A nanobody against a nucleotidyltransferase family protein

The target is a nucleotidyltransferase family protein from Anaerovibrio lipolyticus, or possibly one domain of it. Its site is a mostly helical surface where acidic side chains lie among aromatic ones. The structures described here, like every gain, loss or lack of change, are computed rather than measured.

Target sequence: MNEYFIKLKNFTLDFWQDSDVRIYLFGSWARGEARQSSDVDIAIESKSGVYIDSALEYKVNEFREALDNSDIIYIVDVVYMGMAAECLRSSIHQEGILWKS

Starting nanobody: QVQLVETGGGLVQAGGSLRLSCVASGGTSSIFAVGWFRQAPGKERDFVAGISISSGRAYYQDSVKGRFTISRDNAKNTVYLQMNSLKPEDTAVYYCKASVRRSSGTYGTSDVWGRGTLVTVSS

Predicted structure:
Amino acid sequence: MNEYFIKLKNFTLDFWQDSDVRIYLFGSWARGEARQSSDVDIAIESKSGVYIDSALEYKVNEFREALDNSDIIYIVDVVYMGMAAECLRSSIHQEGILWKS
Amino acid sequence: QVQLVETGGGLVQAGGSLRLSCVASGGTSSIFAVGWFRQAPGKERDFVAGISISSGRAYYQDSVKGRFTISRDNAKNTVYLQMNSLKPEDTAVYYCKASVRRSSGTYGTSDVWGRGTLVTVSS
């Protein structure tokens, strides 16, 4: 596995290690269609459901800012499932690779 | 290392106002977000409000929206929580938390917590 991609996965798991969330990889990286320049799509889902949770929304923003202030080489698109459209939530549940449960 | 000190807590009657301050020192350029949390007796620590240091975007728990305002003064390394229309349910120890970039040569983040300031709202 690409050492840079492993670094992103480890960064993500470390950031969320004490949080009650599921984390999915989705999009082209999950489908095996990604190129070196492809954005990495990550979804964050509360285990308590799809309720809008201001604390989790704040922490998702903290995660986006942490990535921006890191040496992670990828552009990462972070989806908060609590605010995602139903069709996107369904797609992620169907094709996403579970990184954290 | 980053240290946080909360001030401004006290006893206030319902309907009153208080202003909390979270003053940061040590390595403050590495702080990218600050949040306020509270813990009532017998309850878990609960999110109240948060602010991004770079953008100034503010986040509020639904129960405080419209009554509390979070703000920042980056020159003073201080984040404020203006609490208006206080209710007995707001009684808690209020903590500030800073989200801090780890030092050069590592990745990830760390959290730094203040010691807390007590707010008591009497009916």
């Amino acid at each position: 596995m690409n050492e840079y991609f492993i670094k992103l996965k480890n960064f993500t798991l470390d950031f969320w290690q004490d949080s009650d969330v599921r984390i999915y990889l989705f999009g082209s990286w999950a489908r095996g269609e990604a190129r070196q320049s492809s954005d990495v799509d990550i979804a964050i889902e509360s285990k308590s459901g799809v309720y809008i949770d201001s604390a989790l929304e704040y922490k998702v923003n903290e995660f986006r800012e942490a990535l921006d202030n890191s040496d992670i080489i990828y552009i990462v698109d972070v989806v908060y499932m609590g605010m995602a459209a139903e069709c996107l939530r369904s797609s992620i549940h169907q094709e996403g690779i579970l990184w954290k449960s | 290392q980053v240290q946080l000190v909360e001030t401004g807590g006290g006893l206030v009657q319902a309907g009153g106002s208080l202003r909390l301050s979270c003053v940061a020192s040590g390595g403050t350029s590495s702080i990218f977000a600050v949040g306020w949390f509270r813990q009532a007796p017998g309850k878990e620590r609960d999110f109240v409000a948060g602010i991004s240091i770079s953008s100034g975007r503010a986040y509020y728990q639904d129960s405080v929206k419209g009554r509390f305002t979070i703000s920042r003064d980056n020159a003073k390394n201080t984040v404020y929580l203006q609490m208006n229309s206080l209710k007995p349910e707001d009684t808690a120890v209020y903590y500030c938390k800073a989200s801090v970039r780890r030092s050069s040569g590592t990745y990830g983040t760390s959290d730094v917590w203040g010691r807390g300031t007590l707010v008591t709202v009497s009916s």

Initially, the binder's Ala33, Phe47 and Tyr59 gather around target Tyr58, while its Lys97 pairs with target Glu62. Its CDR3 loop also reaches target Phe11 and Phe15. Each trial makes substitutions in the template, the best binder so far.

Trial 1 makes G50Y+S54N+R101S+Y107F. Gly50 and Ser54 graze the target, Arg101 hydrogen-bonds to its Asn69, and Tyr107 rests on its Lys7, Asn10 and Phe11. The set is computed to be unfavorable. Tyr50 meets target Tyr58 and Glu62, and Phe107 moves to Asp14, but the Asn69 bond disappears, as does a salt bridge from binder Arg57 to target Glu57. These polar losses may outweigh the new packing.

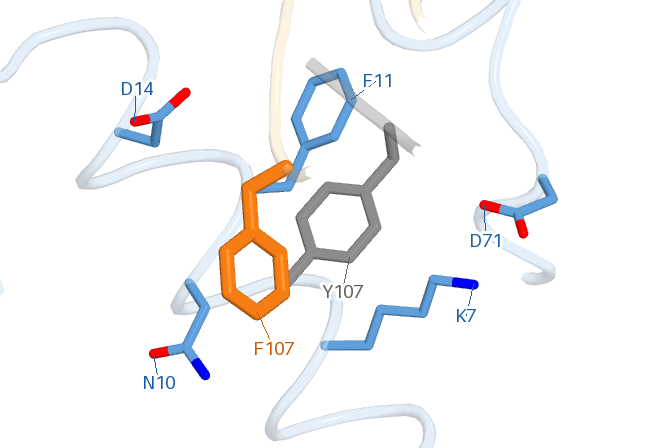
Y107F near target Lys7, Phe11 and Asp14, with the old side chain gray, the new one orange and target residues blue. In every panel, a dashed line is a polar contact in that particular model; the text follows the consensus of the predictions, so the two can differ.

Trial 2, S52Y, replaces a CDR2 serine that hydrogen-bonds to target Glu65. It is predicted to impair binding severely. The variant cannot be placed reliably, so its contacts are unknown, but a ring may not fit where the small hydroxyl does.

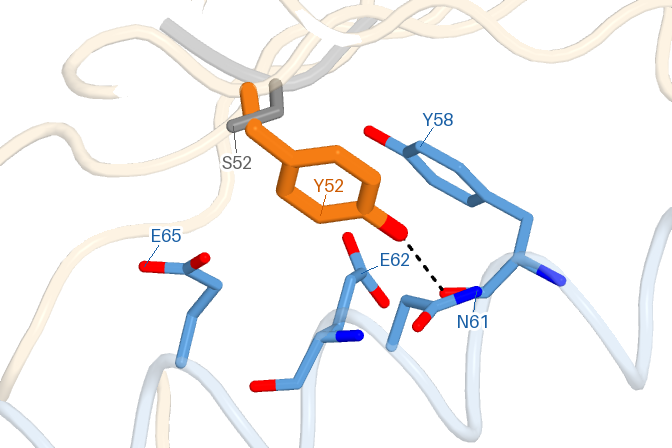
S52Y beside target Tyr58, Asn61, Glu62 and Glu65.

In trial 3, S99F removes a CDR3 hydroxyl bonded to target Glu62. This is computed to be strongly unfavorable. Again no dependable complex emerges, perhaps because the rigid ring crowds the interface.

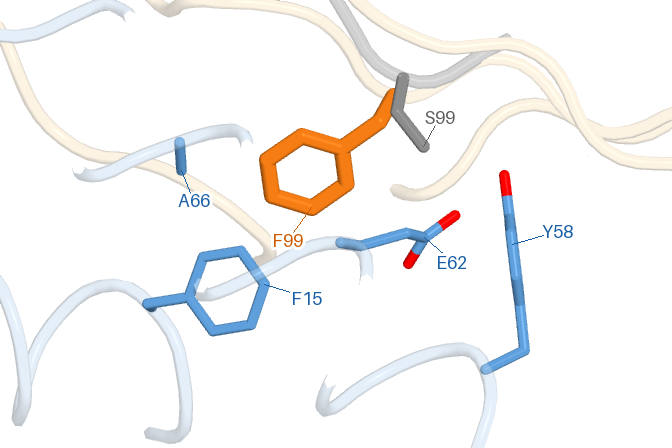
S99F with target Phe15, Tyr58, Glu62 and Ala66.

Trial 4 combines V34L+S52N+S99M+R102K. The Val34 backbone bonds to target Tyr58, the two serines bond to target Glu65 and Glu62, and Arg102 has no stable partner. The combination is predicted to impair binding. Leu34 keeps the backbone bond and Lys102 stays free, while Asn52 only brushes Glu65 and Met99 lies against Glu62. Losing both serine hydrogen bonds is a plausible cost.

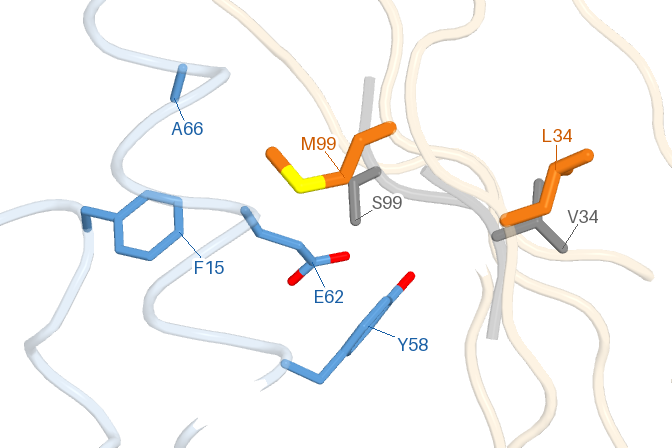
S99M and V34L among target Phe15, Tyr58, Glu62 and Ala66.

Trial 5, G50F, adds a ring where glycine scarcely reaches target Tyr58. It is predicted to improve binding and enters the template. The nanobody shifts, laying Phe50 across target Tyr58, Asn61, Glu62 and Glu65. Binder Phe37 also reaches Tyr58, and binder Ser54 bonds to target Asn69. These gains apparently outweigh losses that include the Arg57 salt bridge.

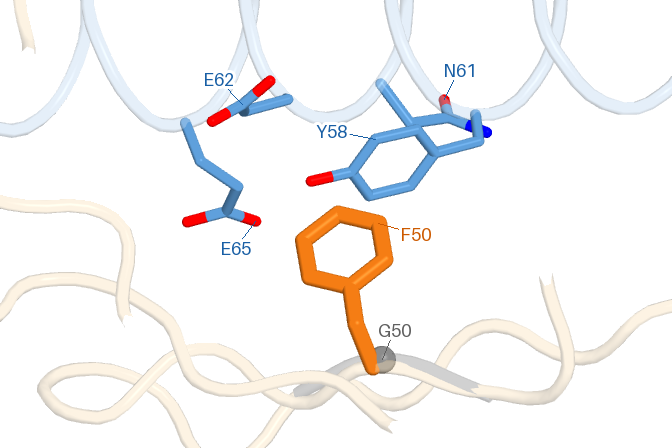
G50F near target Tyr58, Asn61, Glu62 and Glu65, with the old binder superposed on the new pose.

Trial 6 applies F32I+A33L+F50G+A58T. Phe32 and Phe50 together cover the target helix from Tyr58 to Asn69, whereas neither alanine makes a lasting contact. The result is computed to be unfavorable. Leu33 picks up target Tyr58, Glu62 and Glu65, but Ile32 keeps only Ala66 and Asn69, and Gly50 offers almost nothing. The leucine may not compensate for losing both rings.

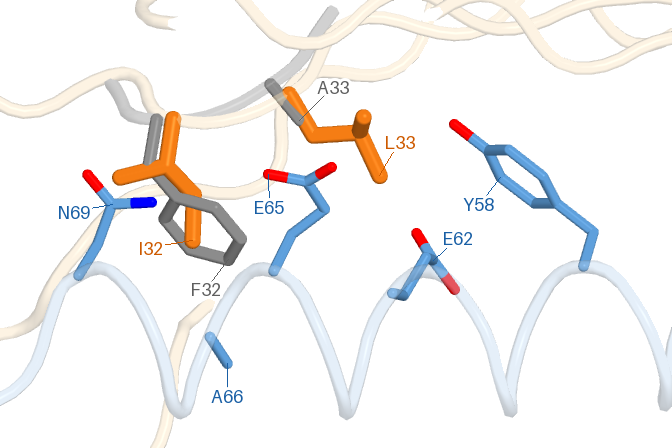
F32I and A33L along target Tyr58, Glu62, Glu65, Ala66 and Asn69.

Trial 7 introduces F32Y+S55N+R101K+Y107D. Phe32 lies along that same helix, Ser55 skims target Glu65, Arg101 bonds to the backbone of target Asn69, and Tyr107 touches target Lys7 and Phe11. Predicted binding is about the same, and the template stands. Tyr32 retains most of the packing, while the other new residues make glancing contact. Fresh contacts from binder Gly105 and Thr106 to target Asp71 may offset the losses.

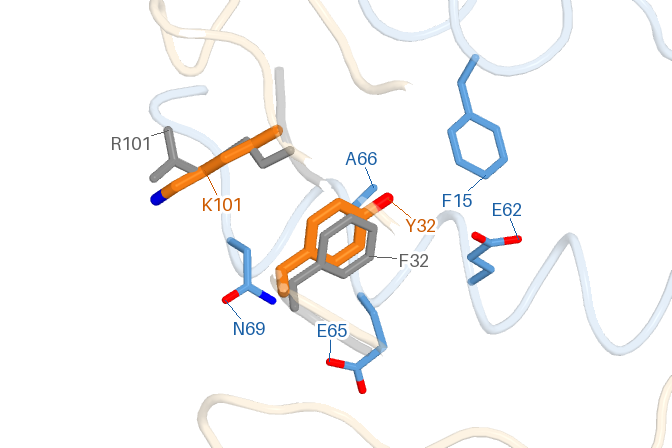
F32Y and R101K near target Glu62, Glu65, Ala66 and Asn69.

Trial 8 makes A33T+I53W+S54N+S99L. Ala33 and Ile53 lack steady partners, while Ser54 and Ser99 hydrogen-bond to target Asn69 and Glu62, respectively. The set is computed to be favorable, and all four substitutions join Phe50 in the template. Leu99 contacts target Phe15 and Glu62, Thr33 bonds to Glu62, Asn54 bonds to and leans on Asn69, and Trp53 remains unengaged. Threonine may take over the polar role of Ser99 while leucine adds nonpolar contact, although no substitution can be credited alone.

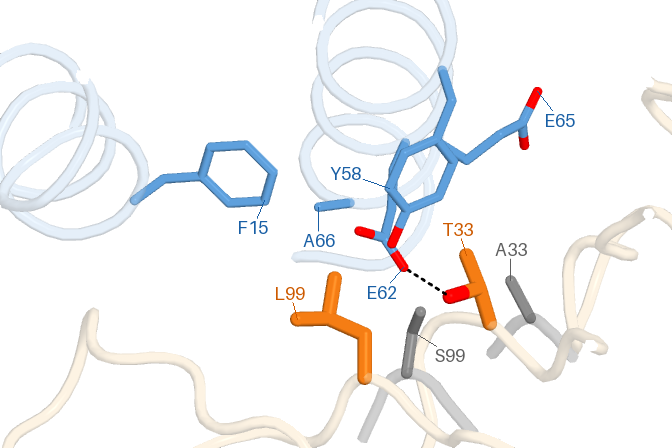
S99L and A33T with target Phe15, Tyr58, Glu62 and Glu65.

Trial 9, T109D, alters a residue that touches target Phe11 and makes a backbone hydrogen bond with target Asp14. It is predicted to impair binding greatly. Asp109 ends up beside target Asp18, and a salt bridge that the template makes from binder Arg102 to Asp14 is lost. Repulsion between carboxylates probably contributes.

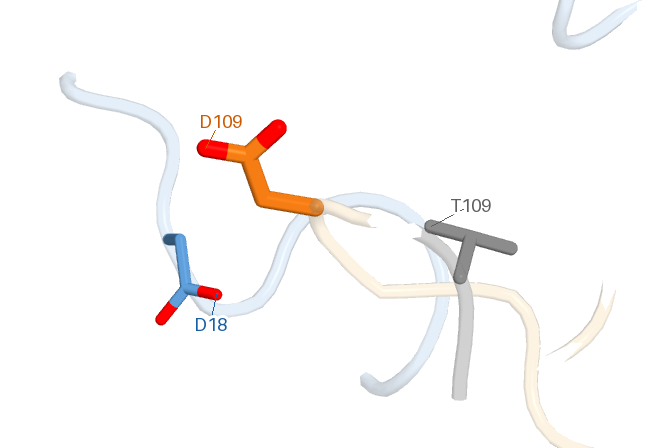
T109D beside target Asp18, with the old binder superposed on the new pose.

Trial 10 combines F50K+W53N+N54H+Y107W. Phe50 covers target Tyr58 and its neighbors, Trp53 is free, Asn54 bonds to target Asn69, and Tyr107 meets target Asn10 and Phe11. The combination is computed to be highly unfavorable. With no trustworthy pose, contacts cannot identify the cause.

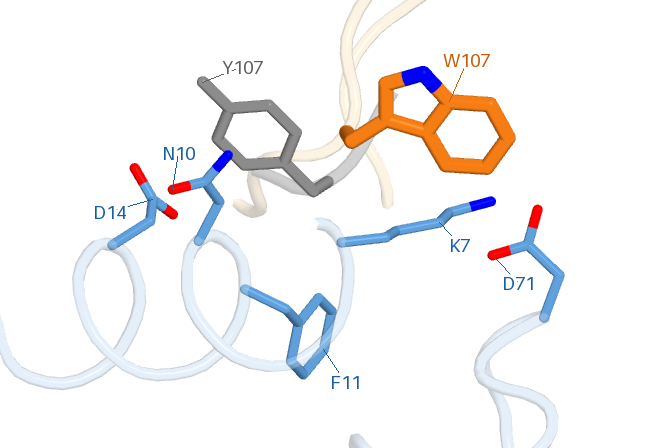
Y107W near target Lys7, Asn10 and Phe11, with the variant superposed on the earlier pose.

In trial 11, F50G alone removes the ring lying on target Tyr58, Asn61, Glu62 and Glu65. It is predicted to improve binding greatly and is carried forward. Gly50 hardly touches Tyr58, but binder Thr33 now reaches Glu65, and framework Phe47 settles on target Ser54 and Ala55. Since the opposite substitution is favorable in trial 5, the ring's value appears to depend on its neighbors. After the substitutions of trial 8, it may obstruct a closer fit.

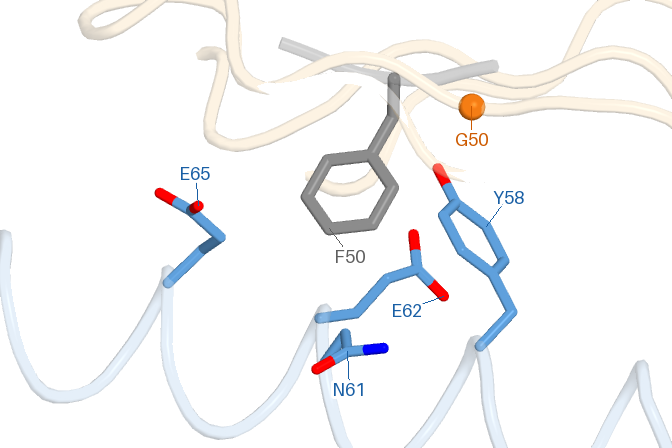
F50G facing target Tyr58, Asn61, Glu62 and Glu65.

Trial 12, Y107G, deletes a side chain that now rests on target Lys7, Phe11 and Asp71 and hydrogen-bonds to that aspartate. The computed effect is roughly neutral, so tyrosine stays. Gly107 has no persistent contact, and the contacts do not explain why the loss costs so little.

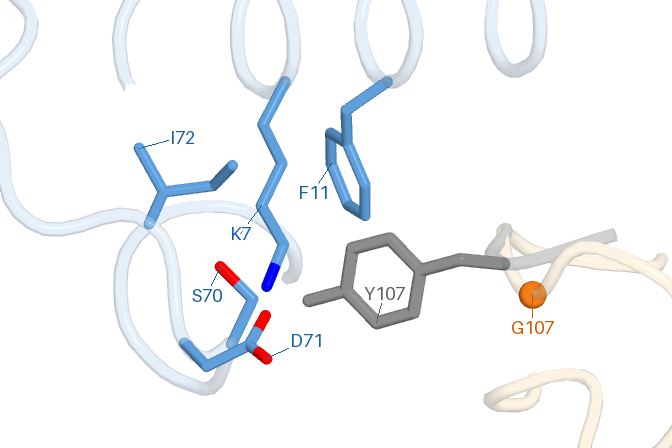
Y107G near target Lys7, Phe11 and Asp71.

Trial 13, R102T, replaces the arginine paired with target Asp14. This is computed to be strongly unfavorable. Thr102 finds no stable partner, and binder Thr109 loses its hold on target Phe11 and Asp14. The salt bridge may therefore also position this part of CDR3.

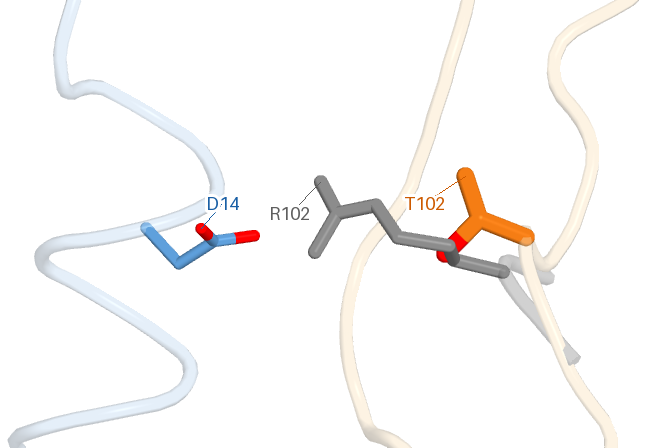
R102T with target Asp14.

Trial 14, Y107I, puts a branched aliphatic group in place of the tyrosine on target Lys7, Phe11 and Asp71. Predicted binding hardly changes, and the template is retained. Ile107 only grazes target Phe11 and Asp14, again suggesting that the tyrosine contributes less than its contacts imply.

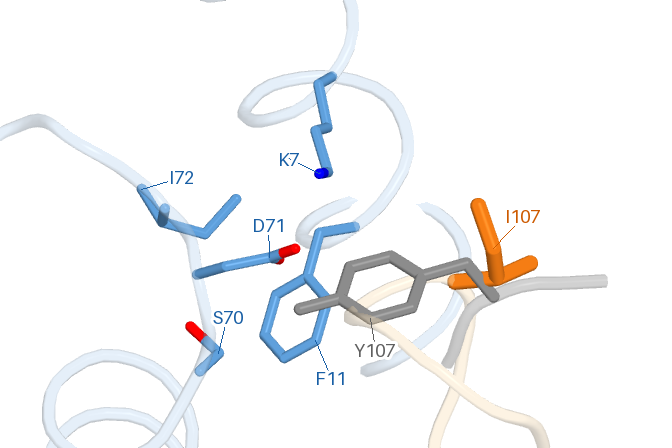
Y107I beside target Lys7, Phe11 and Asp71.

In trial 15, T109L enlarges the threonine that sits on target Phe11 and Phe15 and has a backbone bond with Asp14. It is predicted to impair binding sharply. Leu109 keeps both aromatic contacts and adds target Ala66, but the hydrogen bond disappears. Aspartate also loses this bond, so the loop may need a compact, uncharged residue to align its backbone.

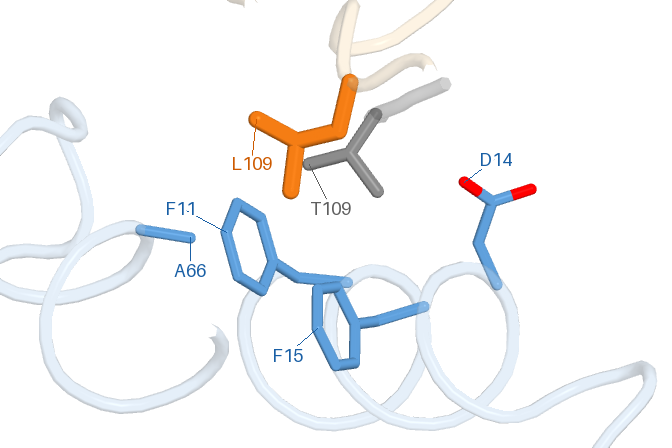
T109L among target Phe11, Asp14, Phe15 and Ala66.

Trial 16, K97Y, exchanges the lysine that forms a salt bridge with target Glu62. The substitution is computed to be very unfavorable, and no reliable binding geometry results. The positive charge probably matters, especially because the binder's own Asp111 lies near that glutamate.

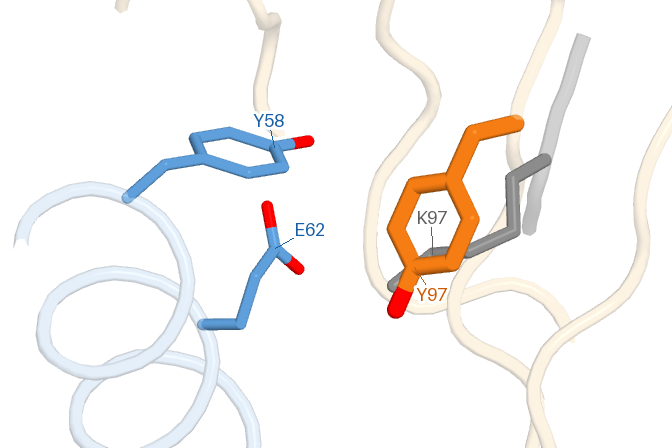
K97Y near target Tyr58 and Glu62.

Trial 17, L99F, replaces the leucine against target Phe15 and Glu62. It is predicted to impair binding by a wide margin. Phe99 additionally reaches target Ala66, but the nanobody shifts, and binder Phe32 loses Ala66 while binder Phe37 leaves target Tyr58. As in trial 3, the ring seems too bulky or rigid for this position.

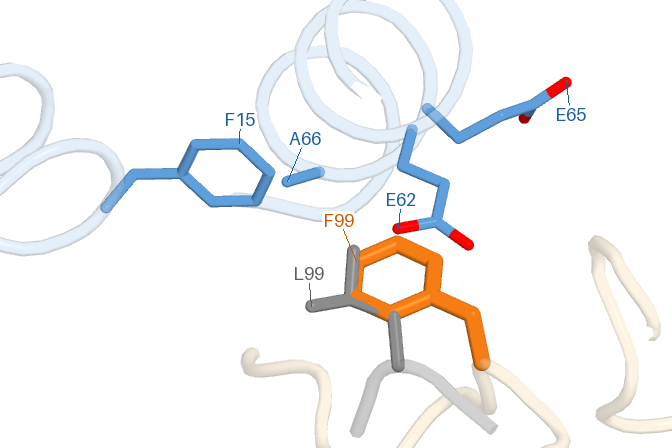
L99F with target Phe15, Glu62, Glu65 and Ala66.

The best design overall comes from trial 11. It carries A33T+I53W+S54N+S99L, with glycine restored at position 50. Its interface is modelled with confidence, and it is predicted to bind far better than the starting nanobody.

Final sequence: QVQLVETGGGLVQAGGSLRLSCVASGGTSSIFTVGWFRQAPGKERDFVAGISWNSGRAYYQDSVKGRFTISRDNAKNTVYLQMNSLKPEDTAVYYCKALVRRSSGTYGTSDVWGRGTLVTVSS

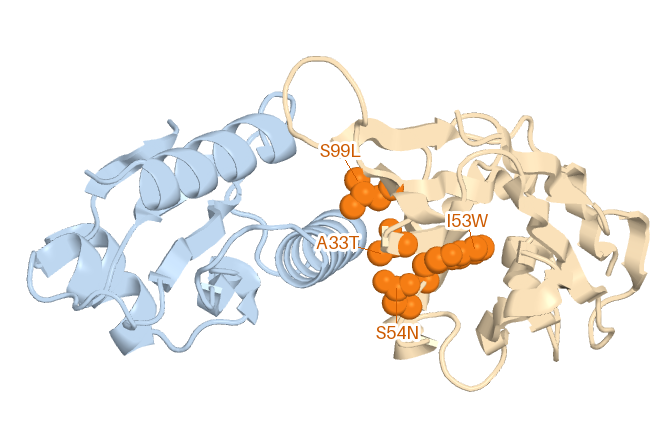
The final complex, with the target pale blue, the binder pale orange and side chains that differ from the start as orange spheres.

The predictions favor a binder that meets this acidic site with well-placed positive charges, Lys97 at target Glu62 and Arg102 at target Asp14. They also favor small hydroxyl-bearing residues, Ser52 at target Glu65 and Thr109 beside target Phe11, Asp14 and Phe15. Binder Thr33, Asn54 and Leu99, supported only as part of a group, supply hydrogen bonds to target Glu62 and Asn69 and aliphatic packing on Phe15. The binder's aromatic Phe37, Phe47 and Tyr59 surround target Tyr58, and its Phe32 covers target Ala66 and Asn69. Binder position 107 tolerates glycine or isoleucine, while position 50 is better left as glycine once the other substitutions are present. The predictions disfavor the aromatic replacements tried at 52, 97 and 99, aspartate or leucine at 109, and the loss of either salt bridge.